Redesigning an antibody Fv against a Solobacterium phage protein

The surface this antibody covers is a helix with exposed hydrophobic side chains, bordered by strands and loops that carry polar and charged groups. It belongs to a phage protein from Solobacterium, and the sequence shown may be a single domain of that protein.

Target sequence: MHERRKGMVQVKVTQDYFDRERDKLMNVDDQFECSQERAELLTMFGVVKIVREDEEIIEETEVTAEE

Starting Fv: VH: QVQLPESGPRLVKPSETLSLTCSVSGEFDEDLLYLWTWIRQHPGKGLEWIGNINQSGSTYYSPSLKTRLTISIDTSKNQFYLRLNSATAADTAVYYCARFSFDLGLEPTDPDFEVVWGQGTTVTVSS VL: DIVMTQSPLSLPVTPGEPASISCRSSQSLLELDDNSNYDWYLQKPGQSPQLLIYLTSNRFSGVPDRFSGSGSGTYFTLKISRVEAEDVGVYYCMQVVDSISTFGQGTKVEIK

Predicted complex (target, then binder):
Amino acid sequence: MHERRKGMVQVKVTQDYFDRERDKLMNVDDQFECSQERAELLTMFGVVKIVREDEEIIEETEVTAEE
Amino acid sequence: QVQLPESGPRLVKPSETLSLTCSVSGEFDEDLLYLWTWIRQHPGKGLEWIGNINQSGSTYYSPSLKTRLTISIDTSKNQFYLRLNSATAADTAVYYCARFSFDLGLEPTDPDFEVVWGQGTTVTVSS
Amino acid sequence: DIVMTQSPLSLPVTPGEPASISCRSSQSLLELDDNSNYDWYLQKPGQSPQLLIYLTSNRFSGVPDRFSGSGSGTYFTLKISRVEAEDVGVYYCMQVVDSISTFGQGTKVEIK
């Protein structure tokens, strides 16, 4: 995705968990997008980590995103 | 009303192990994410986070306590435990347990987040 | 390793007036991690802590809308738009970084 929508972030799964919203087992290293708030809650419960923007690519996109 | 009674010895001798159990009323729901937490408060002082354990068994510990600390859970009994080895007078505190829960399945942008607290139990480490 | 510094440590208030509490993390800006967030707790005298704000700005269930949280980086605030007598107690910020939590030292709010 060239530009991220406001409030959406990409996460990477760090522990297997069943995701009822997606109705599937998420495995370690799977990635998906969700709201900032959901990503932070999933991080608090230890099942994902928010993907920091790639220092070369994603970081530049987020610096310019005010769309 | 859900309760989280903390139980265990209220007087612990120095060098012995401080052990507490937190019993959570209600049943474990496999469709929720859980986080079981211990905190403490020394006499006349502020709150100190001890550590937590999630439903996968992963633990996260305060760096200052990590070498002496074990947190574990038995989901079939809906109980979680605190074990702090080599107790000293500095471990005298009120100990609180809490369970946080998160329902993953209802709305992508509308988190269903709950917390249940224990009432706290005082543990004194003294000879 | 992280130290959370709250300001002020004591906050006498008049009912009906606003109040503001700040919290600063000792985290280096060079080490700042997007996986960090802040919670705010209130401990009323003789009670267990209660959650007010989670994830920087979200009110926990049942928390009145006079409470608001905001901030970014290493600096965070809790605001009470109109303090009420029931708001007295000790307020704590807590930073969560990679699932490790650190409380601030607390701010005692009391009626003057």
């Amino acid at each position: 995705m060239h530009e991220r929508r406001k409030g959406m972030v990409q996460v990477k799964v760090t522990q297997d968990y069943f995701d009822r919203e997606r109705d599937k087992l998420m495995n370690v290293d799977d990635q998906f997008e969700c709201s900032q708030e959901r990503a932070e809650l999933l991080t608090m419960f230890g099942v994902v980590k928010i993907v920091r923007e790639d220092e070369e690519i994603i970081e530049e996109t987020e610096v310019t995103a005010e769309e | 009303q859900v309760q989280l009674p903390e139980s265990g010895p209220r007087l612990v001798k120095p060098s012995e192990t401080l052990s507490l159990t937190c019993s959570v009323s209600g049943e474990f729901d496999e469709d929720l994410l859980y986080l079981w937490t211990w905190i403490r408060q020394h006499p006349g002082k502020g709150l100190e986070w001890i550590g937590n354990i999630n439903q996968s068994g992963s633990t996260y510990y305060s760096p200052s306590l990590k070498t002496r600390l074990t947190i574990s859970i038995d989901t079939s009994k809906n109980q979680f435990y605190l074990r702090l080895n080599s107790a000293t007078a500095a471990d005298t505190a009120v100990y609180y347990c809490a369970r946080f829960s998160f329902d993953l399945g209802l709305e992508p942008t509308d988190p269903d987040f709950e917390v249940v607290w224990g009432q706290g139990t005082t543990v004194t480490v003294s000879s | 390793d992280i130290v959370m510094t709250q300001s002020p440590l004591s906050l006498p208030v008049t009912p009906g007036e606003p109040a503001s509490i700040s919290c600063r993390s000792s985290q280096s800006l060079l080490e700042l991690d997007d996986n960090s967030n802040y919670d705010w707790y209130l401990q009323k005298p003789g009670q267990s802590p209660q959650l007010l704000i989670y994830l920087t700005s979200n009110r926990f269930s049942g928390v009145p809308d006079r409470f608001s949280g905001s901030g970014s980086g290493t600096y965070f605030t809790l605001k009470i738009s109109r303090v009420e007598a029931e708001d007295v107690g000790v307020y704590y910020c807590m930073q969560v970084v990679d699932s490790i939590s650190t409380f601030g030292q607390g701010t005692k709010v009391e009626i003057k």

All structures and outcomes here are predictions from a structural model, plausible but never measured. The prefixes H: and L: mark the antibody's heavy and light chains, and residues without a prefix belong to the target. Numbering runs sequentially along each chain.

At the start, H:Phe100, H:Phe102 and H:Phe113 of CDR-H3 join H:Leu33 and H:Leu35 of CDR-H1 around the helix residues Leu41, Leu42, Met44 and Phe45. H:Asp103 forms a salt bridge with Arg20 in a neighboring loop, while the light chain lies against Glu37, Glu40, Leu41 and Ile50. Each mutant is built from, and compared with, the best design so far, called the incumbent.

Mutant 1. With H:p.Ser56Asn in CDR-H2 and L:p.Asn35Gly in CDR-L1, predicted binding is essentially unchanged. The longer H:Asn56 rests against Gln15, which the serine only grazed. L:Gly35, however, gives up the asparagine's packing against Ile50 and its hydrogen bond to that residue's backbone, and H:Phe102 loses touch with Leu42. The gain and losses may cancel, or each may matter little. The starting design remains the incumbent.

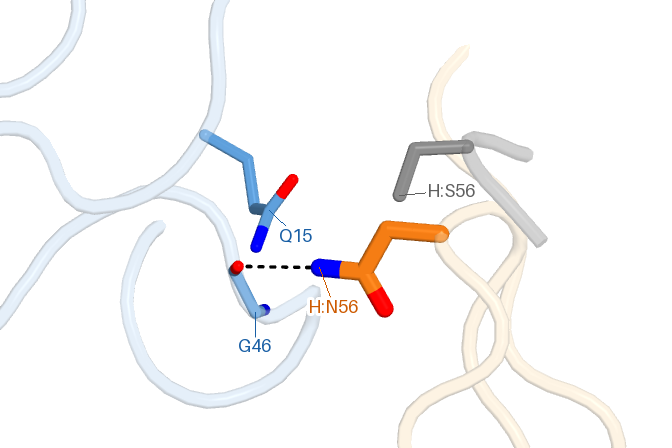
H:p.Ser56Asn is shown near Gln15 and Gly46, with the old side chain in gray, the new one in orange and target residues in blue. Each close-up shows one of several predicted models, with close polar atoms joined by dashes; the text counts only contacts that most of the models share.

Mutant 2. H:p.Gly105Ala, in CDR-H3, leaves the modelled interface about as good as before. Glycine skimmed Arg20 and Glu21, whereas alanine, with its added methyl, lies against Arg20. Elsewhere H:Ser58 gains a hydrogen bond to Gln15, L:Asp34 a salt bridge to Arg52, and L:Leu55 a contact with Met44. Extra contacts evidently need not make a better design, and the mutation is not kept.

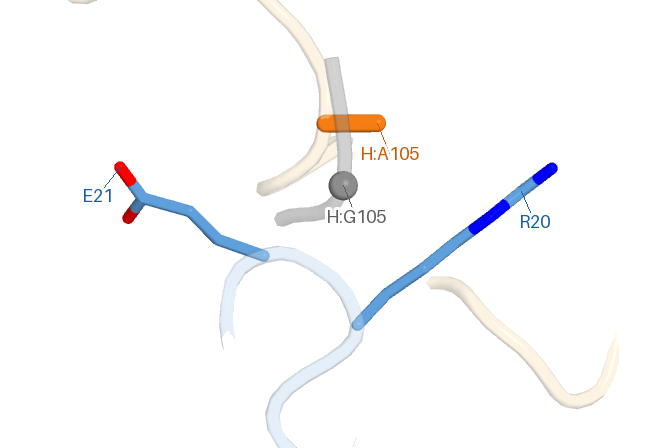
H:p.Gly105Ala is shown beside Arg20 and Glu21.

Mutant 3. The combination of H:p.Phe100Met, H:p.Leu104Trp, L:p.Asn35Asp and L:p.Leu55Asn is disfavored by the calculation. The model cannot place this antibody reliably, so only the old contacts can be read. H:Phe100 touched Phe45, H:Leu104 fitted against Tyr17 and Leu42, L:Asn35 held Ile50, and L:Leu55 covered Glu37, Glu40 and Leu41. Tryptophan may be too bulky for its site, and asparagine is a poor partner for Leu41, but no single mutation can be blamed. The incumbent stays.

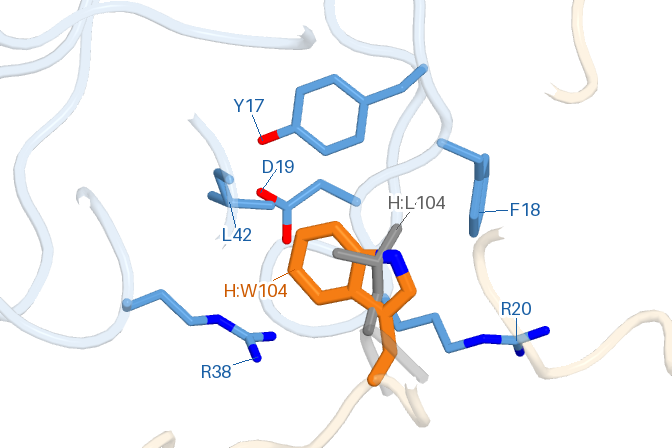
H:p.Leu104Trp is shown among Tyr17, Phe18, Asp19, Arg20, Arg38 and Leu42.

Mutant 4. Carrying H:p.Leu35Arg and L:p.Asn58Arg, the antibody is predicted to bind far more weakly. No dependable binding geometry emerges. H:Leu35 sat against Met44 and Phe45, where a long, charged arginine would have to shed water with no obvious partner. L:Asn58, in CDR-L2, only brushed Glu37, so the heavy-chain mutation is the likelier cause, although it is not tested alone. Both are dropped.

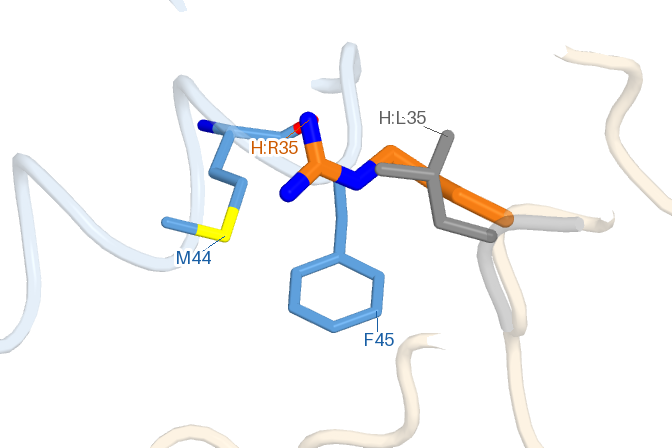
H:p.Leu35Arg, laid onto the incumbent's pose, is shown with Met44 and Phe45.

Mutant 5. H:p.Phe100Leu makes no clear difference to the calculation. Leucine meets Phe45 just as phenylalanine did, suggesting that an aliphatic side chain can supply this hydrophobic contact. The H:Ser58 hydrogen bond to Gln15 appears again, and L:Asp34 reaches Ile50, without a net benefit. The incumbent keeps its phenylalanine.

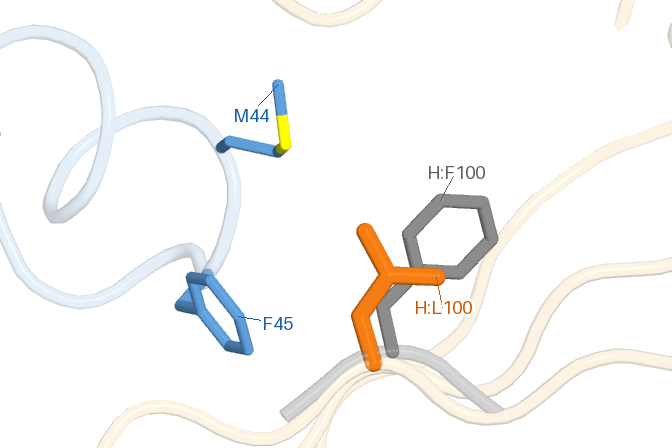
H:p.Phe100Leu is shown next to Met44 and Phe45.

Mutant 6. After L:p.Leu32Tyr in CDR-L1, the modelled interface holds level. The leucine had no lasting contact with the target, while the tyrosine hydrogen-bonds to Arg52 through its backbone, which any residue could offer. H:Ser58 again bonds to Gln15, and H:Phe102 loses Leu42. The aromatic ring appears to add little at this edge, and it is not carried forward.

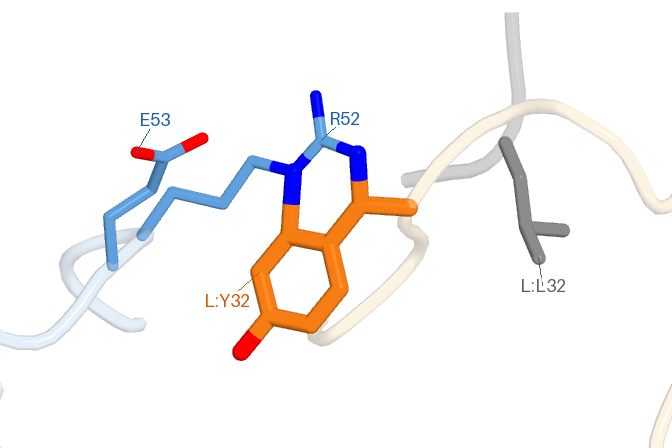
L:p.Leu32Tyr is shown near Arg52 and Glu53.

Mutant 7. Together, H:p.Asn54Arg and L:p.Tyr54Asp are predicted to diminish binding. The complex is too uncertain for new contacts to be assigned. H:Asn54, in CDR-H2, hydrogen-bonded to the backbone of Phe45, a bond whose geometry a much longer arginine may not reproduce. The framework residue L:Tyr54 covered Leu41, and aspartate would replace that cover with a negative charge near Glu37. Either could be costly, and neither is kept.

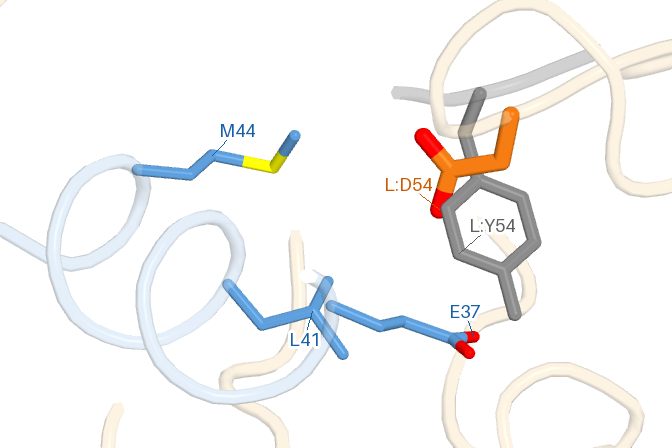
L:p.Tyr54Asp, laid onto the incumbent's pose, is shown with Glu37, Leu41 and Met44.

Mutant 8. When H:p.Phe100Tyr is paired with L:p.Leu29Glu, the modelled interface improves. Tyrosine keeps the ring against Phe45 and adds a hydroxyl, while light-chain position 29, in CDR-L1, has no persistent target contact before or after. H:Asp31 gains Phe18 and H:Ser58 bonds to Gln15, but H:Leu104 loses Tyr17 and its backbone hydrogen bond to Arg38. These contacts do not explain the gain, especially as the H:Ser58 bond also appears in neutral mutants. Both mutations pass into the new incumbent.

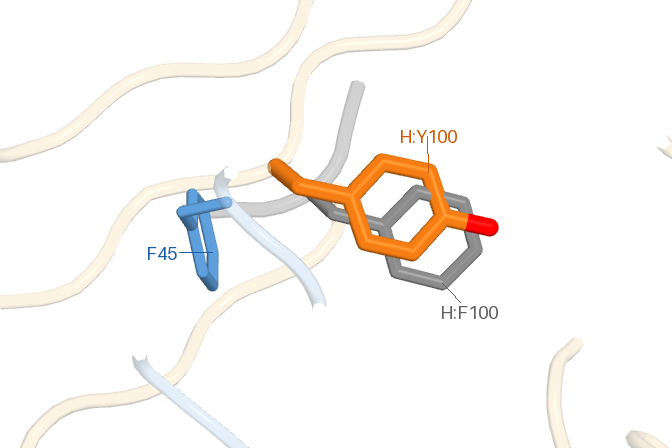
H:p.Phe100Tyr is shown against Phe45.

Mutant 9. H:p.Ser56Gly is favored by the calculation. In the incumbent the serine hydrogen-bonds to Gln15; the glycine does so through its backbone, and H:Leu104 regains Tyr17. Glycine allows backbone angles that other residues resist and takes up little room, which may let CDR-H2 settle more comfortably against Gln15. Because the mutation is made alone, the credit is its own, and this mutant becomes the incumbent.

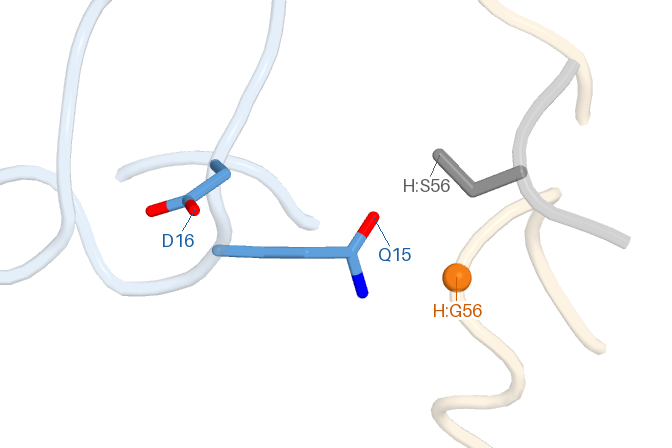
H:p.Ser56Gly is shown beside Gln15 and Asp16.

Mutant 10. H:p.Leu104Ile, H:p.Leu106Phe, L:p.Asp33Asn and L:p.Asp34Ser jointly leave predicted binding much where it was. Isoleucine keeps the leucine's contacts with Tyr17, Asp19 and Leu42, and trades packing against Arg38 for a backbone hydrogen bond. H:Phe106 loses the leucine's faint contact with Arg20 and Glu21. In CDR-L1, L:Asn33 grazes Arg52 as the aspartate did, and L:Ser34 picks up Ile50. H:Glu107 comes close to the like-charged Glu21, perhaps offsetting small gains. The incumbent is retained.

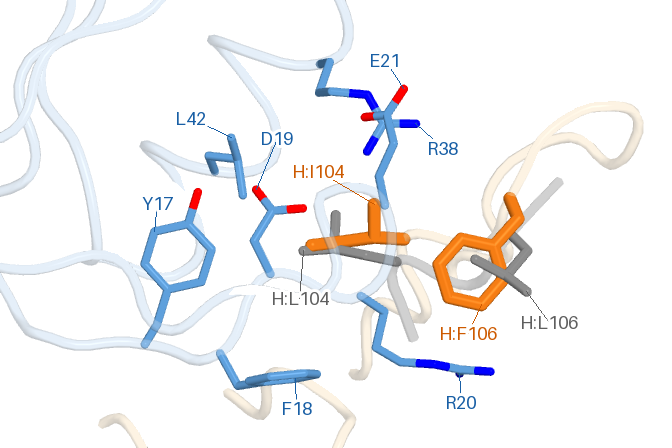
H:p.Leu104Ile and H:p.Leu106Phe are shown with Tyr17, Phe18, Asp19, Arg20, Glu21, Arg38 and Leu42.

Mutant 11. With H:p.Tyr34Glu, H:p.Leu106Val, H:p.Pro111Met and L:p.Ile100Val, the modelled interface deteriorates. H:Met111 lies against Glu37 and Leu41, where proline only skimmed Leu41, and H:Asp31 gains a salt bridge to Arg20. The other mutated residues have marginal contact or none, before and after. However, H:Leu104 loses Leu42. Removing the proline may loosen CDR-H3, and a glutamate on the fringe of Phe45 may be unwelcome, but these explanations cannot be separated. The whole set is discarded.

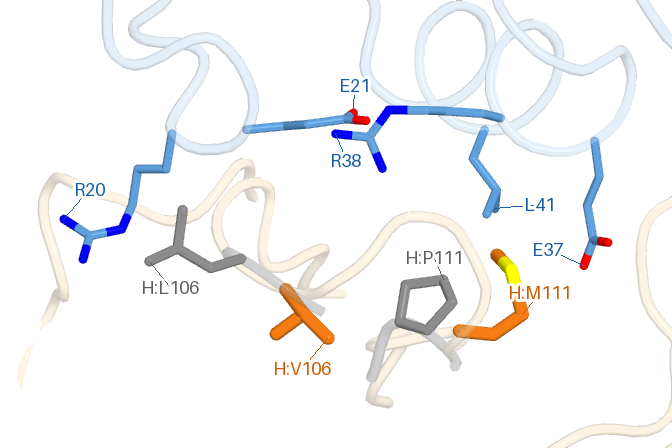
H:p.Pro111Met and H:p.Leu106Val are shown with Arg20, Glu21, Glu37, Arg38 and Leu41.

Mutant 12. L:p.Asn37Phe, in CDR-L1, is neither favored nor disfavored by the calculation. The asparagine only brushed Glu40, whereas the ring reaches Met44, whose flexible, sulfur-containing side chain suits aromatic partners. L:Asn35 also gains contacts with Lys49 and Ile50, including a hydrogen bond to the Ile50 backbone. The ring is accommodated but brings no clear advantage by itself, so the incumbent stands.

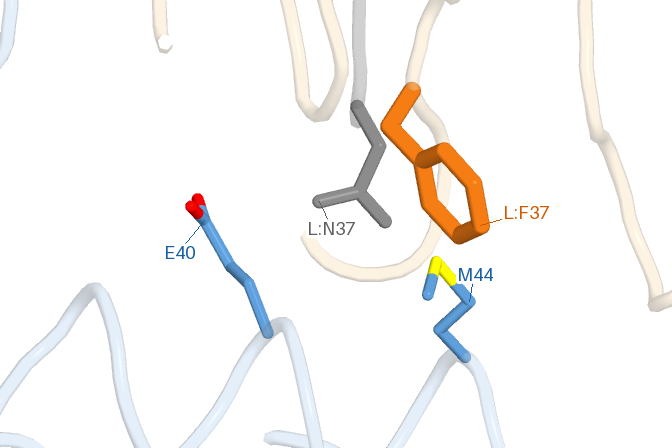
L:p.Asn37Phe is shown near Glu40 and Met44.

Mutant 13. The antibody bearing H:p.Gly56Asn and L:p.Asn37Lys is predicted to bind more weakly. H:Asn56 replaces the glycine's backbone bond to Gln15 with hydrogen bonds to Gln15 and the Asp16 backbone. L:Lys37 lies along Glu40, but no salt bridge appears. The new contacts look reasonable and do not account for the decline. Since asparagine showed no advantage over serine in mutant 1, the simplest inference is that the benefit of glycine has been lost, although lysine may contribute. Neither mutation is kept.

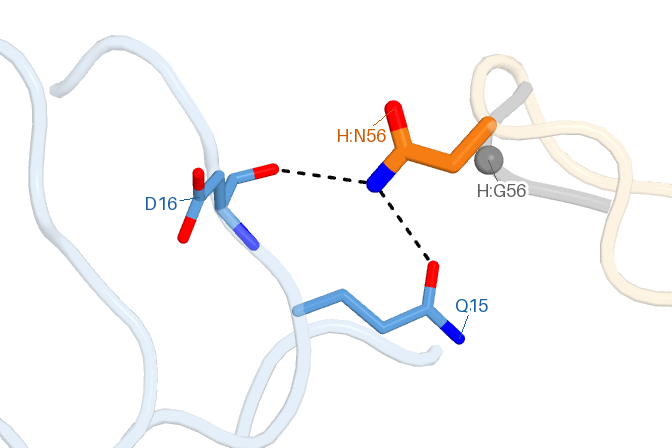
H:p.Gly56Asn is shown beside Gln15 and Asp16.

Mutant 14. H:p.Asp31Arg, H:p.Phe102Leu, L:p.Asn37Phe and L:p.Ser101Phe are together predicted to boost binding. L:Phe37 covers Glu40 and Met44, and L:Phe101 in CDR-L3 reaches Met44, where the serine had no stable contact. L:Val96 joins them, and L:Ser99 hydrogen-bonds to the Met44 backbone. H:Leu102 preserves the phenylalanine's contacts with Leu41 and Phe45. H:Arg31 rests against Phe18, which the aspartate only grazed, though it brings positive charge close to Arg20. Fuller enclosure of Met44 is a plausible explanation, but L:Phe37 was neutral alone and no other mutation here is isolated. All four enter the new incumbent.

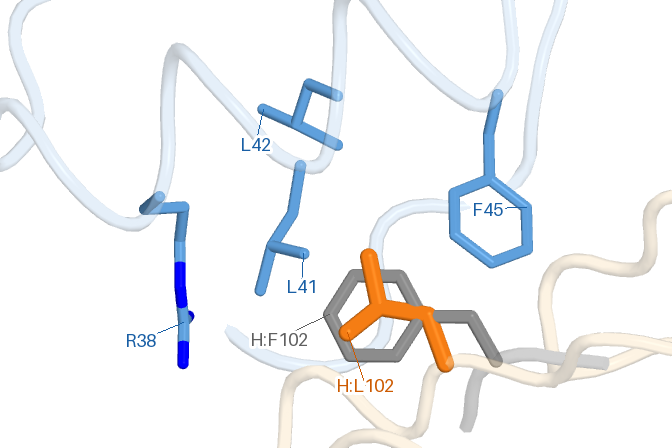
H:p.Phe102Leu is shown among Arg38, Leu41, Leu42 and Phe45.

Mutant 15. The calculation disfavors H:p.Asp29Asn combined with H:p.Tyr100Leu. H:Asn29, in CDR-H1, loses the aspartate's slight contact with Arg20. Tyrosine by now spans Met44 and Phe45, whereas leucine reaches only Phe45. H:Leu35 and L:Val96 also lose Met44, and H:Asn54 loses its bond to Gln15; new contacts from H:Tyr60 to Gly46 and H:Pro111 to Leu41 do not compensate. Leucine matched phenylalanine in mutant 5, so it may lack something particular to tyrosine or to the closer fit around Met44. The lost negative charge could also matter. The incumbent is unchanged.

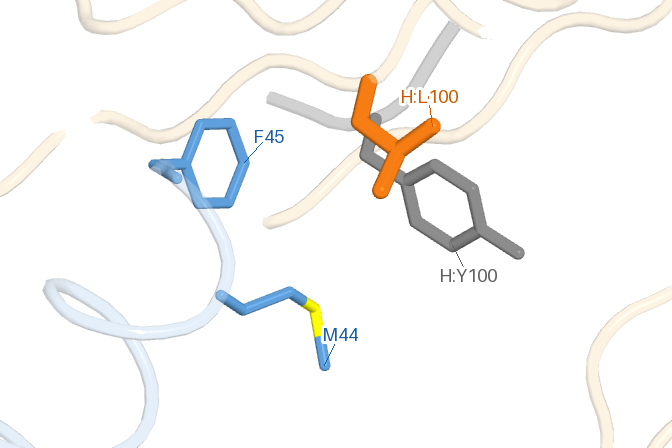
H:p.Tyr100Leu is shown next to Met44 and Phe45.

Mutant 16. Under H:p.Arg31Asp, H:p.Leu35Trp, H:p.Ser58Leu and L:p.Val96Asp, the modelled interface deteriorates sharply. H:Asp31 touches Phe18 and Arg20 and removes the like-charge pairing, but H:Trp35 keeps only Phe45, L:Asp96 all but loses Met44, and H:Leu58 cannot make the serine's hydrogen bond to Gln15. The antibody shifts on the target, losing the bonds from H:Asn54 to Phe45, H:Gly56 to Gln15 and L:Asp34 to Gln36, while H:Leu106 and the acidic H:Glu107 move against Glu21. Added bulk and charge around Met44 are plausible causes, though unseparated from the rest. Nothing is carried forward.

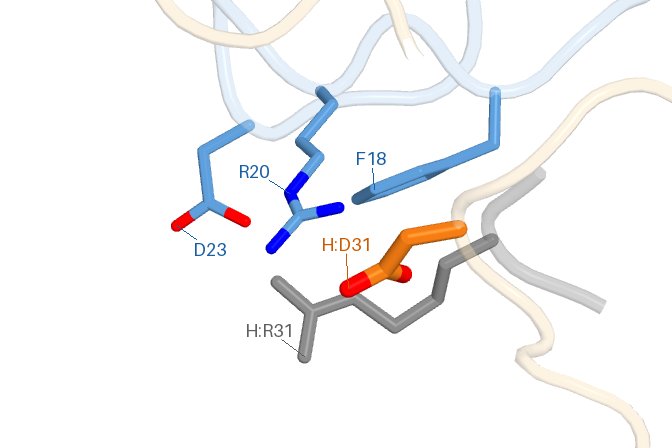
H:p.Arg31Asp is shown with Phe18, Arg20 and Asp23.

The best design overall is mutant 14, which has a confidently modelled interface and is predicted to bind far more tightly than the starting antibody. It carries H:p.Asp31Arg, H:p.Ser56Gly, H:p.Phe100Tyr, H:p.Phe102Leu, L:p.Leu29Glu, L:p.Asn37Phe and L:p.Ser101Phe.

Final Fv: VH: QVQLPESGPRLVKPSETLSLTCSVSGEFDERLLYLWTWIRQHPGKGLEWIGNINQGGSTYYSPSLKTRLTISIDTSKNQFYLRLNSATAADTAVYYCARYSLDLGLEPTDPDFEVVWGQGTTVTVSS VL: DIVMTQSPLSLPVTPGEPASISCRSSQSELELDDNSFYDWYLQKPGQSPQLLIYLTSNRFSGVPDRFSGSGSGTYFTLKISRVEAEDVGVYYCMQVVDSIFTFGQGTKVEIK

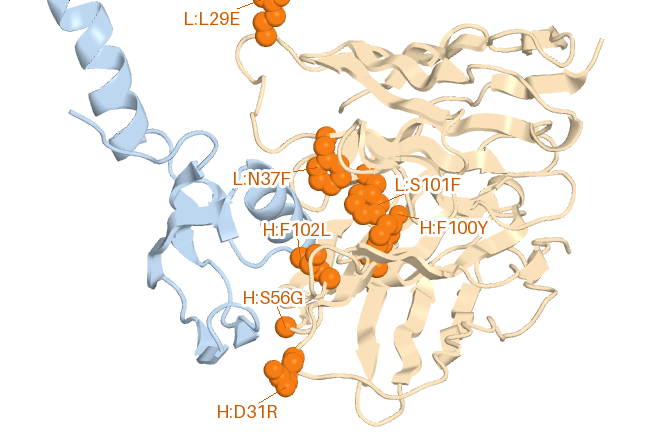
The whole final complex is shown with the target in pale blue, the antibody in pale orange and the side chains that differ from the start as orange spheres.

Against this target, the predictions favor close hydrophobic cover of Leu41, Met44 and Phe45 from both chains. That means leucines at H:33 and H:35, aromatic rings at H:100 (tyrosine in the best design) and H:113, and leucine or phenylalanine at H:102. On the light chain, L:Leu55 covers Leu41, while L:Phe37, L:Val96 and L:Phe101 close around Met44. Leucine or isoleucine at H:104 extends the cover to Leu42.

At the rim, the predictions favor glycine at H:56, flanked by the small polar H:Asn54 and H:Ser58, for hydrogen bonds to Gln15 and the Phe45 backbone. H:Asp103 pairs with Arg20. L:Asp33 and L:Asp34 pair with Arg52 in the final model, although replacing them earlier cost nothing evident.

The calculation disfavors mutants that put charge against the hydrophobic face, at H:35, L:54 or L:96, or tryptophan at H:35 or H:104, though each of these comes with other mutations. It also gives little reward for scattered extra contacts at the edge, so these are not worth pursuing at the expense of the fit around Met44 and Phe45.